# Learning a Binding Site One Mutation at a Time: A Minibinder Against a RES Domain

The target is a RES domain-containing protein from Cytophagia, a class of bacteria. The binder is a 67-residue minibinder. Every structure and every ranking below is computed by a structure prediction model; no assay has tested any of it.

Target sequence: MKVFRLTKSKFASDLSGEGSKLYGGRWNHKGIPCLYLGSSRAMCVLEFSVHVKKEEIPDDLVFVEVILPKCEIFKLTKENLPEDWFSQKISMEIGSNILKENKYLVFQVPSAIIPDEFNYVLNPLHSDFSKVKIKSTVAYHLDERIKQ

Starting design: MVEDLTIEEKREILAKEIALENSGFSIPGPEFLKDAEDAEKAFKYFQPEDERILEVMERLIELLKKQ

Folding the sequences together gives this model.
Amino acid sequence: MKVFRLTKSKFASDLSGEGSKLYGGRWNHKGIPCLYLGSSRAMCVLEFSVHVKKEEIPDDLVFVEVILPKCEIFKLTKENLPEDWFSQKISMEIGSNILKENKYLVFQVPSAIIPDEFNYVLNPLHSDFSKVKIKSTVAYHLDERIKQ
Amino acid sequence: MVEDLTIEEKREILAKEIALENSGFSIPGPEFLKDAEDAEKAFKYFQPEDERILEVMERLIELLKKQ
Repeated sequence: MKVFRLTKSKFASDLSGEGSKLYGGRWNHKGIPCLYLGSSRAMCVLEFSVHVKKEEIPDDLVFVEVILPKCEIFKLTKENLPEDWFSQKISMEIGSNILKENKYLVFQVPSAIIPDEFNYVLNPLHSDFSKVKIKSTVAYHLDERIKQ
Repeated sequence: MVEDLTIEEKREILAKEIALENSGFSIPGPEFLKDAEDAEKAFKYFQPEDERILEVMERLIELLKKQ
């Protein structure tokens, strides 16, 4: 299965989840490593774009195409999540419990921006993590028309 | 000017910069870079090369050490 990252070139080969471990994220508490992946390059651009102004767009962005092995994917949907899952406090707890259980290589999460679309959270501590591969790393310049 | 930014404004700038490490998925929570130890760990890992981001991070660390 193909999934994608949009990140700075210096982090392109780093699948360790150390960044999310240091800072926390929407689906993980600080101290728990994981890697966030978009279902498409367009989803990665959308998720990135809501956080930056036009003058803040980095010039060293890359798309990383990641190949996941065939595996059981635990799916979180707006239908099986608690009503208040948009609260980062709630989603952080849910995702952290899944990661700590360490039953799944990857779980699927709804986009907080487009909840009917999906992204993925990869557990670098899972036994199948060694089967995850980077297929390509390609430079990307965000089209300025996306930021107005 | 970086020195005119509040601690919270500095955190917000750094949160946006770091969000790319998480593929834009998250605004880190209110505990993000709240103490000097966390900020120093983030600096060592992130190793900012952009002059503005570097200055924001260094100044934030200085302010947090004075708390």

The site on the target mixes helices, strands and loops. Greasy and aromatic residues (F11, L22, Y23, Y36, L37, F48) lie among charged ones: the lysines K8, K10, K30 and K53, and the acids D14, E18, E47 and E56. The binder meets it with helix 1, the loop that follows, and helix 2. In the starting model, binder L20 rests on target F48 and P58, binder F25 reaches target Y36, L37 and N119, and binder Y45 covers target F11, E18, G19 and L22.

Each trial mutates the parent, meaning the best design so far. A variant that ranks higher becomes the next parent; otherwise the parent stays.

## 1. E17K, L20F, Y45F and F46Q

Together these mutations are expected to make a weaker binder, so the parent stays. In the parent, E17 on helix 1 forms a salt bridge with target K8, and L20 sits against target F48 and P58. On helix 2, Y45 hydrogen-bonds to target D14 and F46 covers target F11. The variant's pose is too uncertain to read its new contacts. One plausible problem is charge, since E17K points a lysine at a lysine, but four changes came together and none can be singled out.

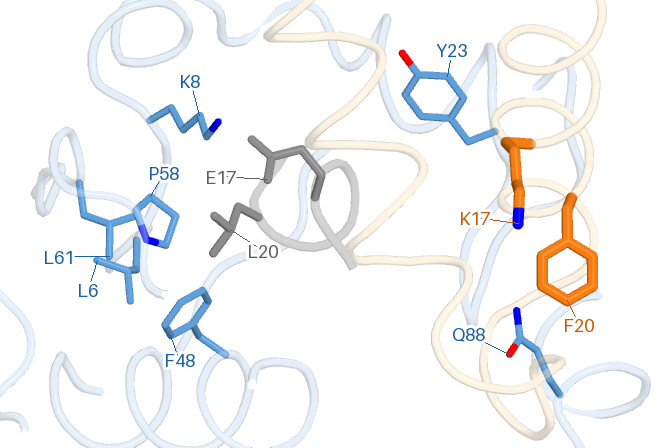
Close-up of L20F and E17K, with the variant laid onto the earlier design's pose near target K8, F48 and P58; the old side chains are gray, the new ones orange and the target's residues blue. Only one of the repeated predictions is pictured each time, with dashes for its possible hydrogen bonds; a bond that most other predictions lack is treated as absent in the text.

## 2. S23G and K44E

This pair ranks higher in predicted binding and becomes the parent. S23, in the loop after helix 1, makes only marginal contact with the target. As glycine, its backbone hydrogen-bonds with the backbones of target L6 and F48. K44 on helix 2 has no steady target contact, before or after. The new backbone bonds may be what helps, perhaps because glycine lets the chain settle close, though the trial does not separate the two mutations.

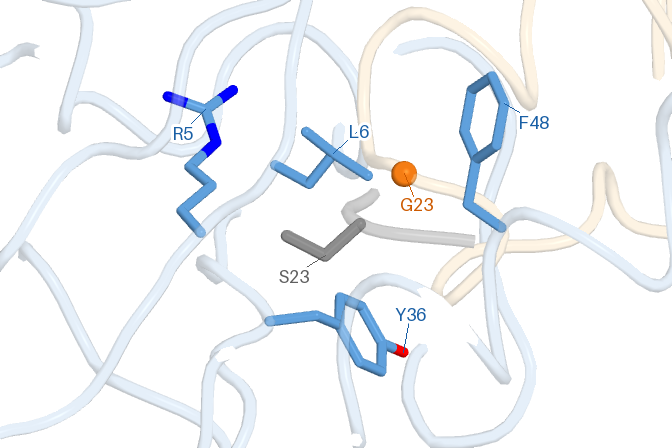
Close-up of S23G beside target R5, L6, Y36 and F48.

## 3. G24P and F46A

The double mutant is expected to be a weaker binder, and the parent is kept. G24 follows G23 in the loop, and its backbone hydrogen-bonds to target H51. F46, on helix 2, lays its ring against target F11 and Y23. The variant's pose is again unreliable, so its contacts cannot be compared. Alanine is far smaller than phenylalanine and would likely cover less of that aromatic patch; proline's rigidity could matter too.

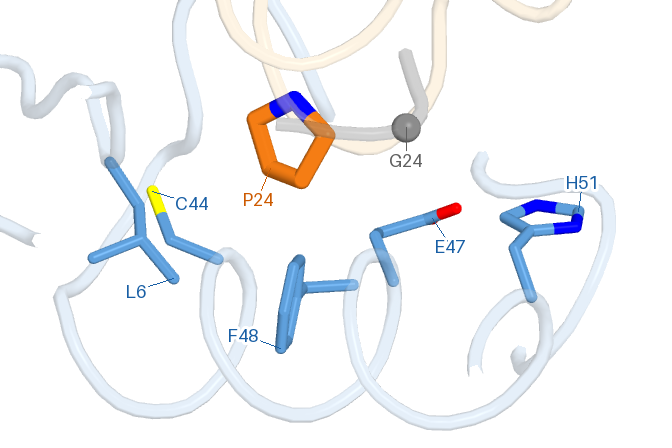
Close-up of G24P near target C44, E47, F48 and H51.

## 4. L20I, G29L, K34S and A42L

This set ranks higher in predicted binding, and all four mutations carry forward. On helix 1, I20 keeps target F48 and V52 and adds K8 and P58. In the loop, L29 gives up a backbone pairing with target Y23 but reaches target Q88 and M92. On helix 2, L42 touches target L22 and Y23, where alanine touched nothing. Position 34 has no steady contact either way. Extra greasy contact probably explains the gain, without showing which mutation matters most.

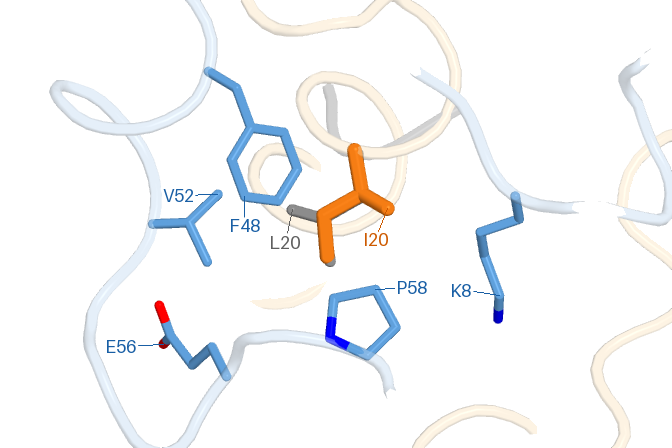
Close-up of L20I against target K8, F48, V52 and P58.

## 5. N22M

Alone, this mutation is expected to give a weaker binder, so the parent stays. N22 sits on helix 1, where it hydrogen-bonds to target Y23 and lies against its ring. Methionine still touches Y23 and adds target S20 and Y36, but it cannot replace the hydrogen bond. Elsewhere, binder E21 loses its salt bridge with target R5. The likely lesson is that added greasy contact does not repay the lost polar ones here.

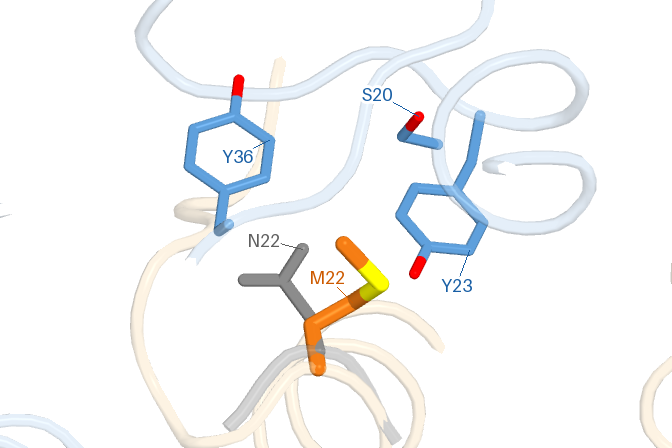
Close-up of N22M beside target S20, Y23 and Y36.

## 6. G23P

This single mutation ranks lower, and glycine remains in the parent. Proline actually touches target L6 and F48 more than glycine does. The losses are next door on helix 1: binder E21 gives up its salt bridge with target R5 and its hydrogen bond to target Y23, and I20 leaves target K8. Proline's stiffness may be disturbing its neighbors, which would outweigh its own contacts.

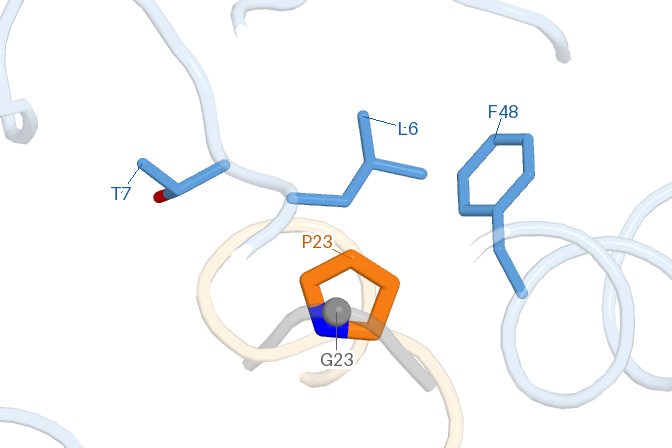
Close-up of G23P near target L6, T7 and F48.

## 7. L42I and F46R

The pair is expected to bind more weakly, leaving the parent unchanged. Both positions are on helix 2. I42 keeps target Y23 but loses L22. R46 gains a hydrogen bond to target Y23 and keeps its backbone bond to target K10, yet it no longer covers F11 and now lies near target K8. Two positive charges repel, a probable cost, although L42I may contribute as well.

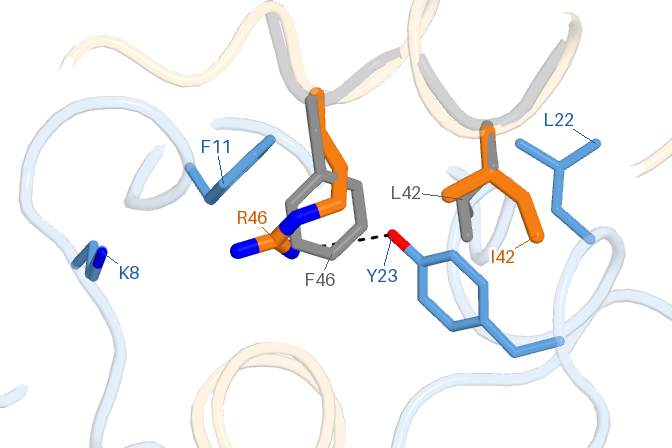
Close-up of L42I and F46R near target K8, F11, L22 and Y23.

## 8. A19N and E21Y

Together these helix 1 mutations rank lower, so neither is kept. A19 rests on target H51, and N19 hardly reaches it. E21 makes a salt bridge with target R5 and a hydrogen bond to target Y23. Y21 has neither, though it spreads over target K8, K10 and F11. In a region this rich in positive charge, losing the acid is a likely reason for the drop, but the two mutations are not separated.

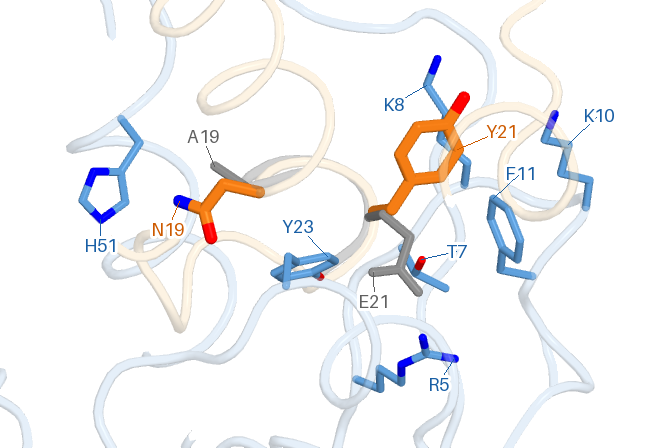
Close-up of A19N and E21Y among target R5, K8, K10, Y23 and H51.

## 9. I18L, F25L, L42I and Q47E

This combination is expected to be a weaker binder, and the parent stands. On helix 1, L18 touches target Y23 just as I18 does. In the loop, L25 keeps target Y36, L37 and E47 but drops G38, C44 and N119. On helix 2, I42 holds the same contacts as leucine. Just past it, residue 47 loses its backbone bond to target K10. The smaller side chain at 25 probably fills its pocket less well, but four changes share the result.

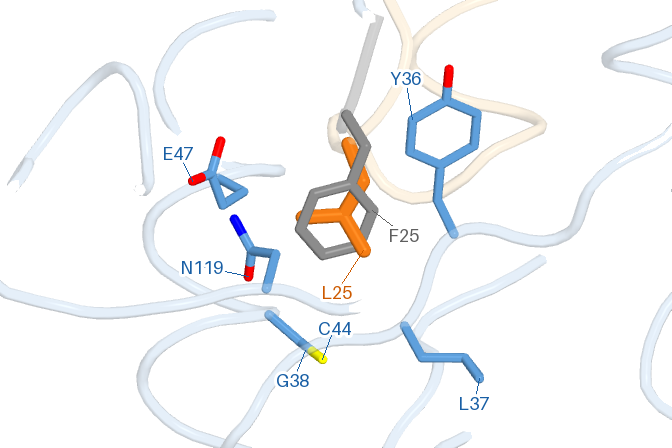
Close-up of F25L in the pocket lined by target Y36, L37, C44, E47 and N119.

## 10. S26Y, L42Y and F46Y

The three tyrosines rank lower together, and the parent is unchanged. In the loop, Y26 gains contact with target Y23, which serine only grazes. On helix 2, Y42 keeps Y23 but loses target L22, while Y46 holds the same contacts as phenylalanine. Elsewhere, binder E21 loses its hydrogen bond to target Y23, and I27 comes away from target H51. The added bulk may be shifting these neighbors; the contacts do not say which tyrosine is responsible.

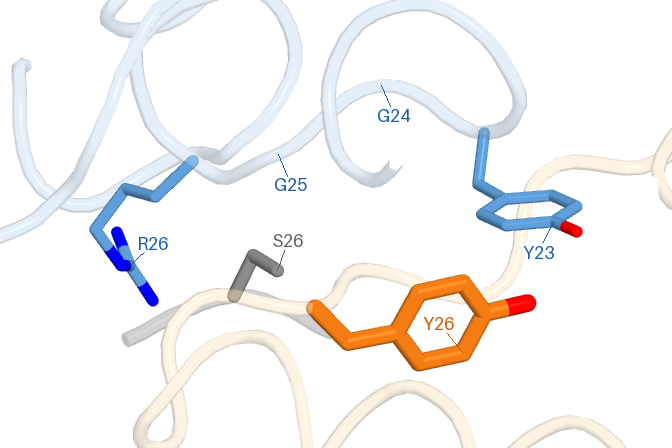
Close-up of S26Y near target Y23, G24, G25 and R26.

## 11. K10A, I20L and F32Q

This trio is expected to bind more weakly, so the parent is retained. K10, on helix 1, has no steady target contact, and neither does alanine. L20 keeps target F48 and V52 but loses K8 and P58. In the loop, F32 only grazes target Y23; as glutamine, its backbone bonds to target K30. The narrower contact at position 20 is a reasonable suspect, not an isolated cause.

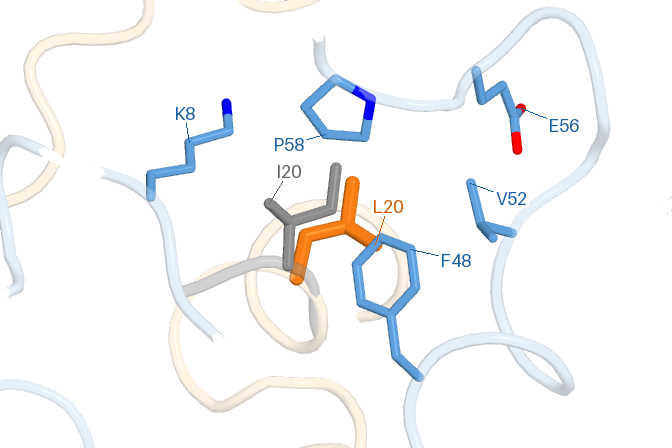
Close-up of I20L near target K8, F48, V52 and P58.

## 12. L54I

This single mutation ranks higher and joins the parent. Position 54 is on helix 3, away from the interface, and touches no target residue before or after. One contact is even lost elsewhere, between binder A19 and target H51. The contacts therefore do not explain the gain. An effect on the binder's own packing is possible, but nothing here shows it.

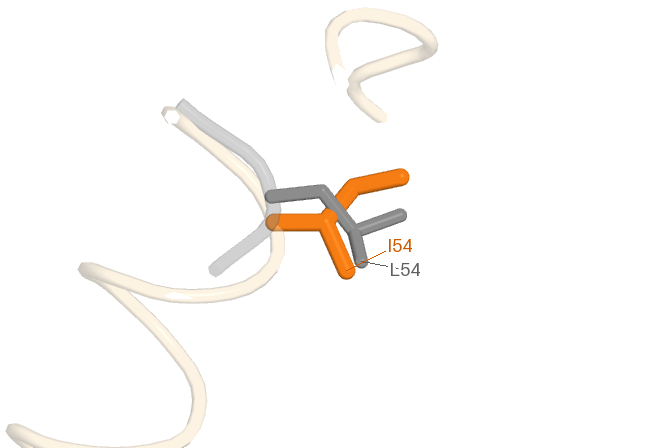
Close-up of L54I on helix 3, with no target residue close enough to be drawn.

## 13. G24Q and F46M

The double mutant is expected to be a far weaker binder, and the parent stays. Q24 loses the loop's backbone bond to target H51 and only brushes target Y36. On helix 2, M46 keeps its backbone bond to target K10 but no longer covers F11. Binder E21 also loses its salt bridge with target R5. New polar contacts, from E17 to target K8 and from Y45 to target D14, do not compensate. Bulk at a tight glycine may be costly, though F46M shares the blame.

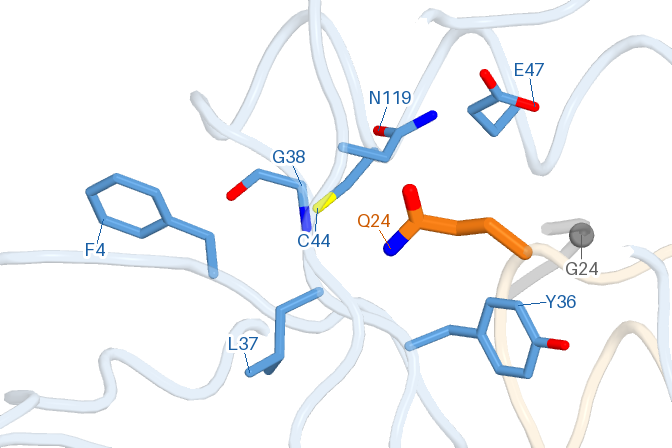
Close-up of G24Q near target Y36, L37, C44 and E47.

## 14. K16Y, G23K, F32Q and P48V

These four mutations together rank far lower, and none is kept. In the parent, K16 on helix 1 forms a salt bridge with target E56, G23 pairs its backbone with that of target F48, and F32 touches target Y23. P48, just after helix 2, makes little contact. No trustworthy pose emerges for the variant. Tyrosine cannot replace lysine's charge beside E56, a likely loss among several possible ones.

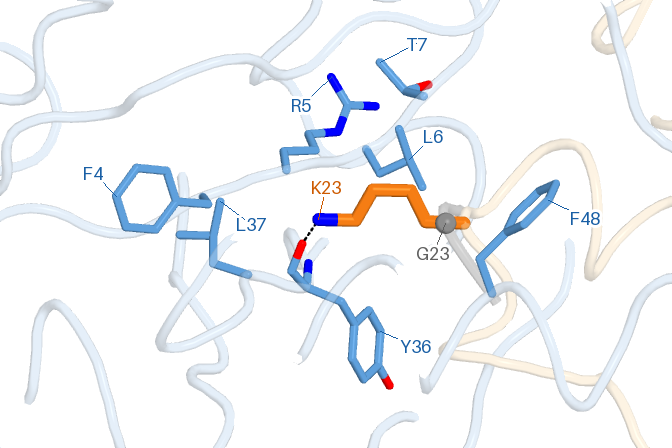
Close-up of G23K near target R5, L6, Y36 and F48.

## 15. L42I

Tested alone, this mutation is expected to give a weaker binder, so leucine stays in the parent. On helix 2, both side chains rest on target L22, and the variant even gains a hydrogen bond from binder Y45 to target D14. The contacts do not explain the drop. The two residues are equal in size but differ in shape, so a subtler matter of fit is possible.

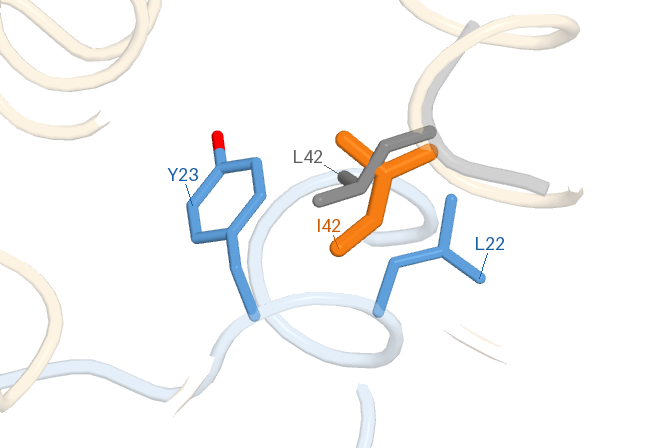
Close-up of L42I beside target L22 and Y23.

## 16. I27S and Y45L

The pair ranks lower, and the parent is unchanged. In the loop, S27 keeps its backbone bond to target Q88 but loses I27's contact with target H51. On helix 2, L45 still touches target L22 but gives up F11, E18 and G19. Both replacements are smaller than the originals, and the lost coverage probably matters; the trial cannot say at which position it matters more.

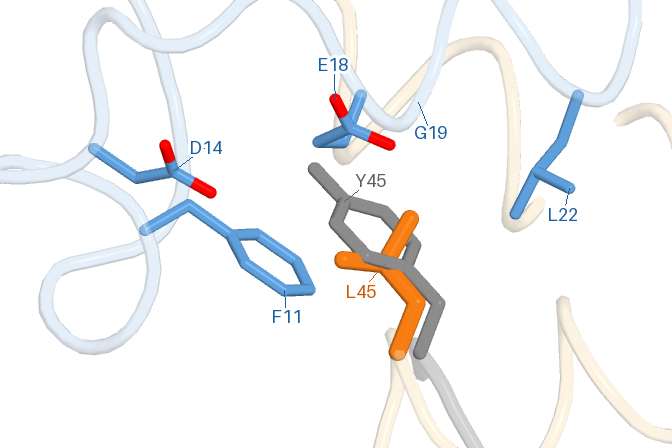
Close-up of Y45L near target F11, E18, G19 and L22.

## 17. F25M, D38Q and A39I

This trio ranks higher in predicted binding and becomes the parent. In the loop, M25 keeps most of phenylalanine's contacts, losing only target C44. On helix 2, Q38 trades a salt bridge with target K30 for a hydrogen bond to the backbone of target L22. Position 39 touches nothing. Binder E21 gains a salt bridge with target K8, while I20 loses contact with K8 and F48. The new polar contacts may help, but the credit stays shared.

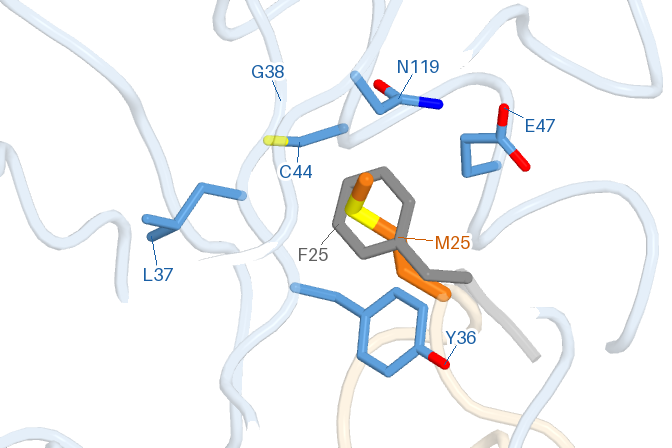
Close-up of F25M among target Y36, L37, G38, E47 and N119.

## 18. E17Y and I27P

Together these mutations are expected to make a stronger binder, and both are kept. Y17, on helix 1, has no steady target contact, as before. In the loop, P27 still rests on target H51 but loses the backbone bond to target Q88. Nearby, binder M25 regains target C44 and F32 reaches Q88. Proline may steady the loop in a useful shape, though the contacts do not prove it or rule out a role for Y17.

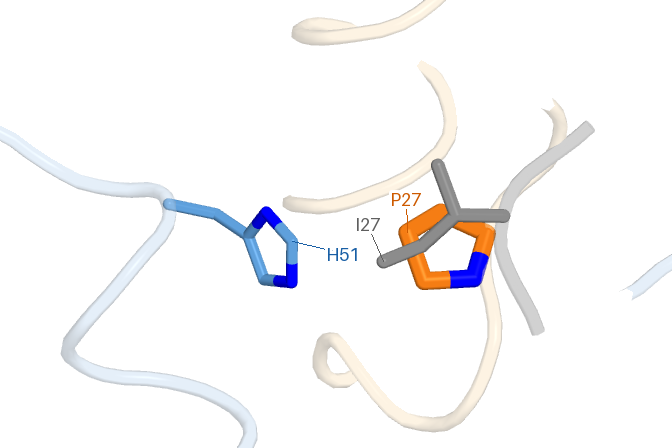
Close-up of I27P beside target H51.

## The final design

The last variant is the best of the series and is predicted to bind far better than the starting design.

Final design: MVEDLTIEEKREILAKYIAIENGGMSPPLPEFLSDAEQIEKLFEYFQPEDERIIEVMERLIELLKKQ

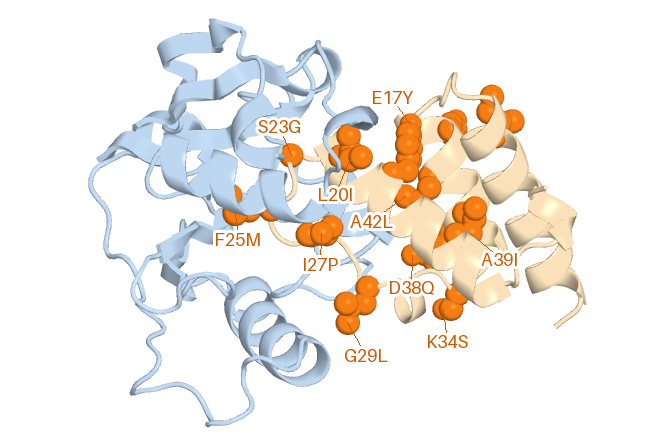
The whole final complex, with the target in pale blue, the binder in pale orange and the side chains that differ from the start as orange spheres.

## What this target wants from a binder

The predictions favor a greasy face broken by a few well-placed polar groups. On helix 1, they favor asparagine at 22, which bonds to target Y23, and the tests at 20 lean toward isoleucine against target F48. An acid at 21 suits the target's basic R5, K8 and K10, and a lysine at 16 suits E56, though each was replaced only alongside other mutations.

In the loop, glycine looks best at 23: proline alone ranks lower, and lysine appears in a far weaker group. Glycine at 24 also seems worth keeping. Position 25 wants a long or large greasy side chain, with methionine or phenylalanine favored over leucine, and position 27 wants one that keeps touching target H51.

On helix 2, leucine at 42 is favored over isoleucine, even when tested alone. Y45 and F46 cover the patch around target F11, and every group that replaces either ranks lower, though never in isolation. The things to avoid are extra positive charge near target K8, bulk or stiffness at the two glycines, and small side chains where the target offers a broad greasy surface.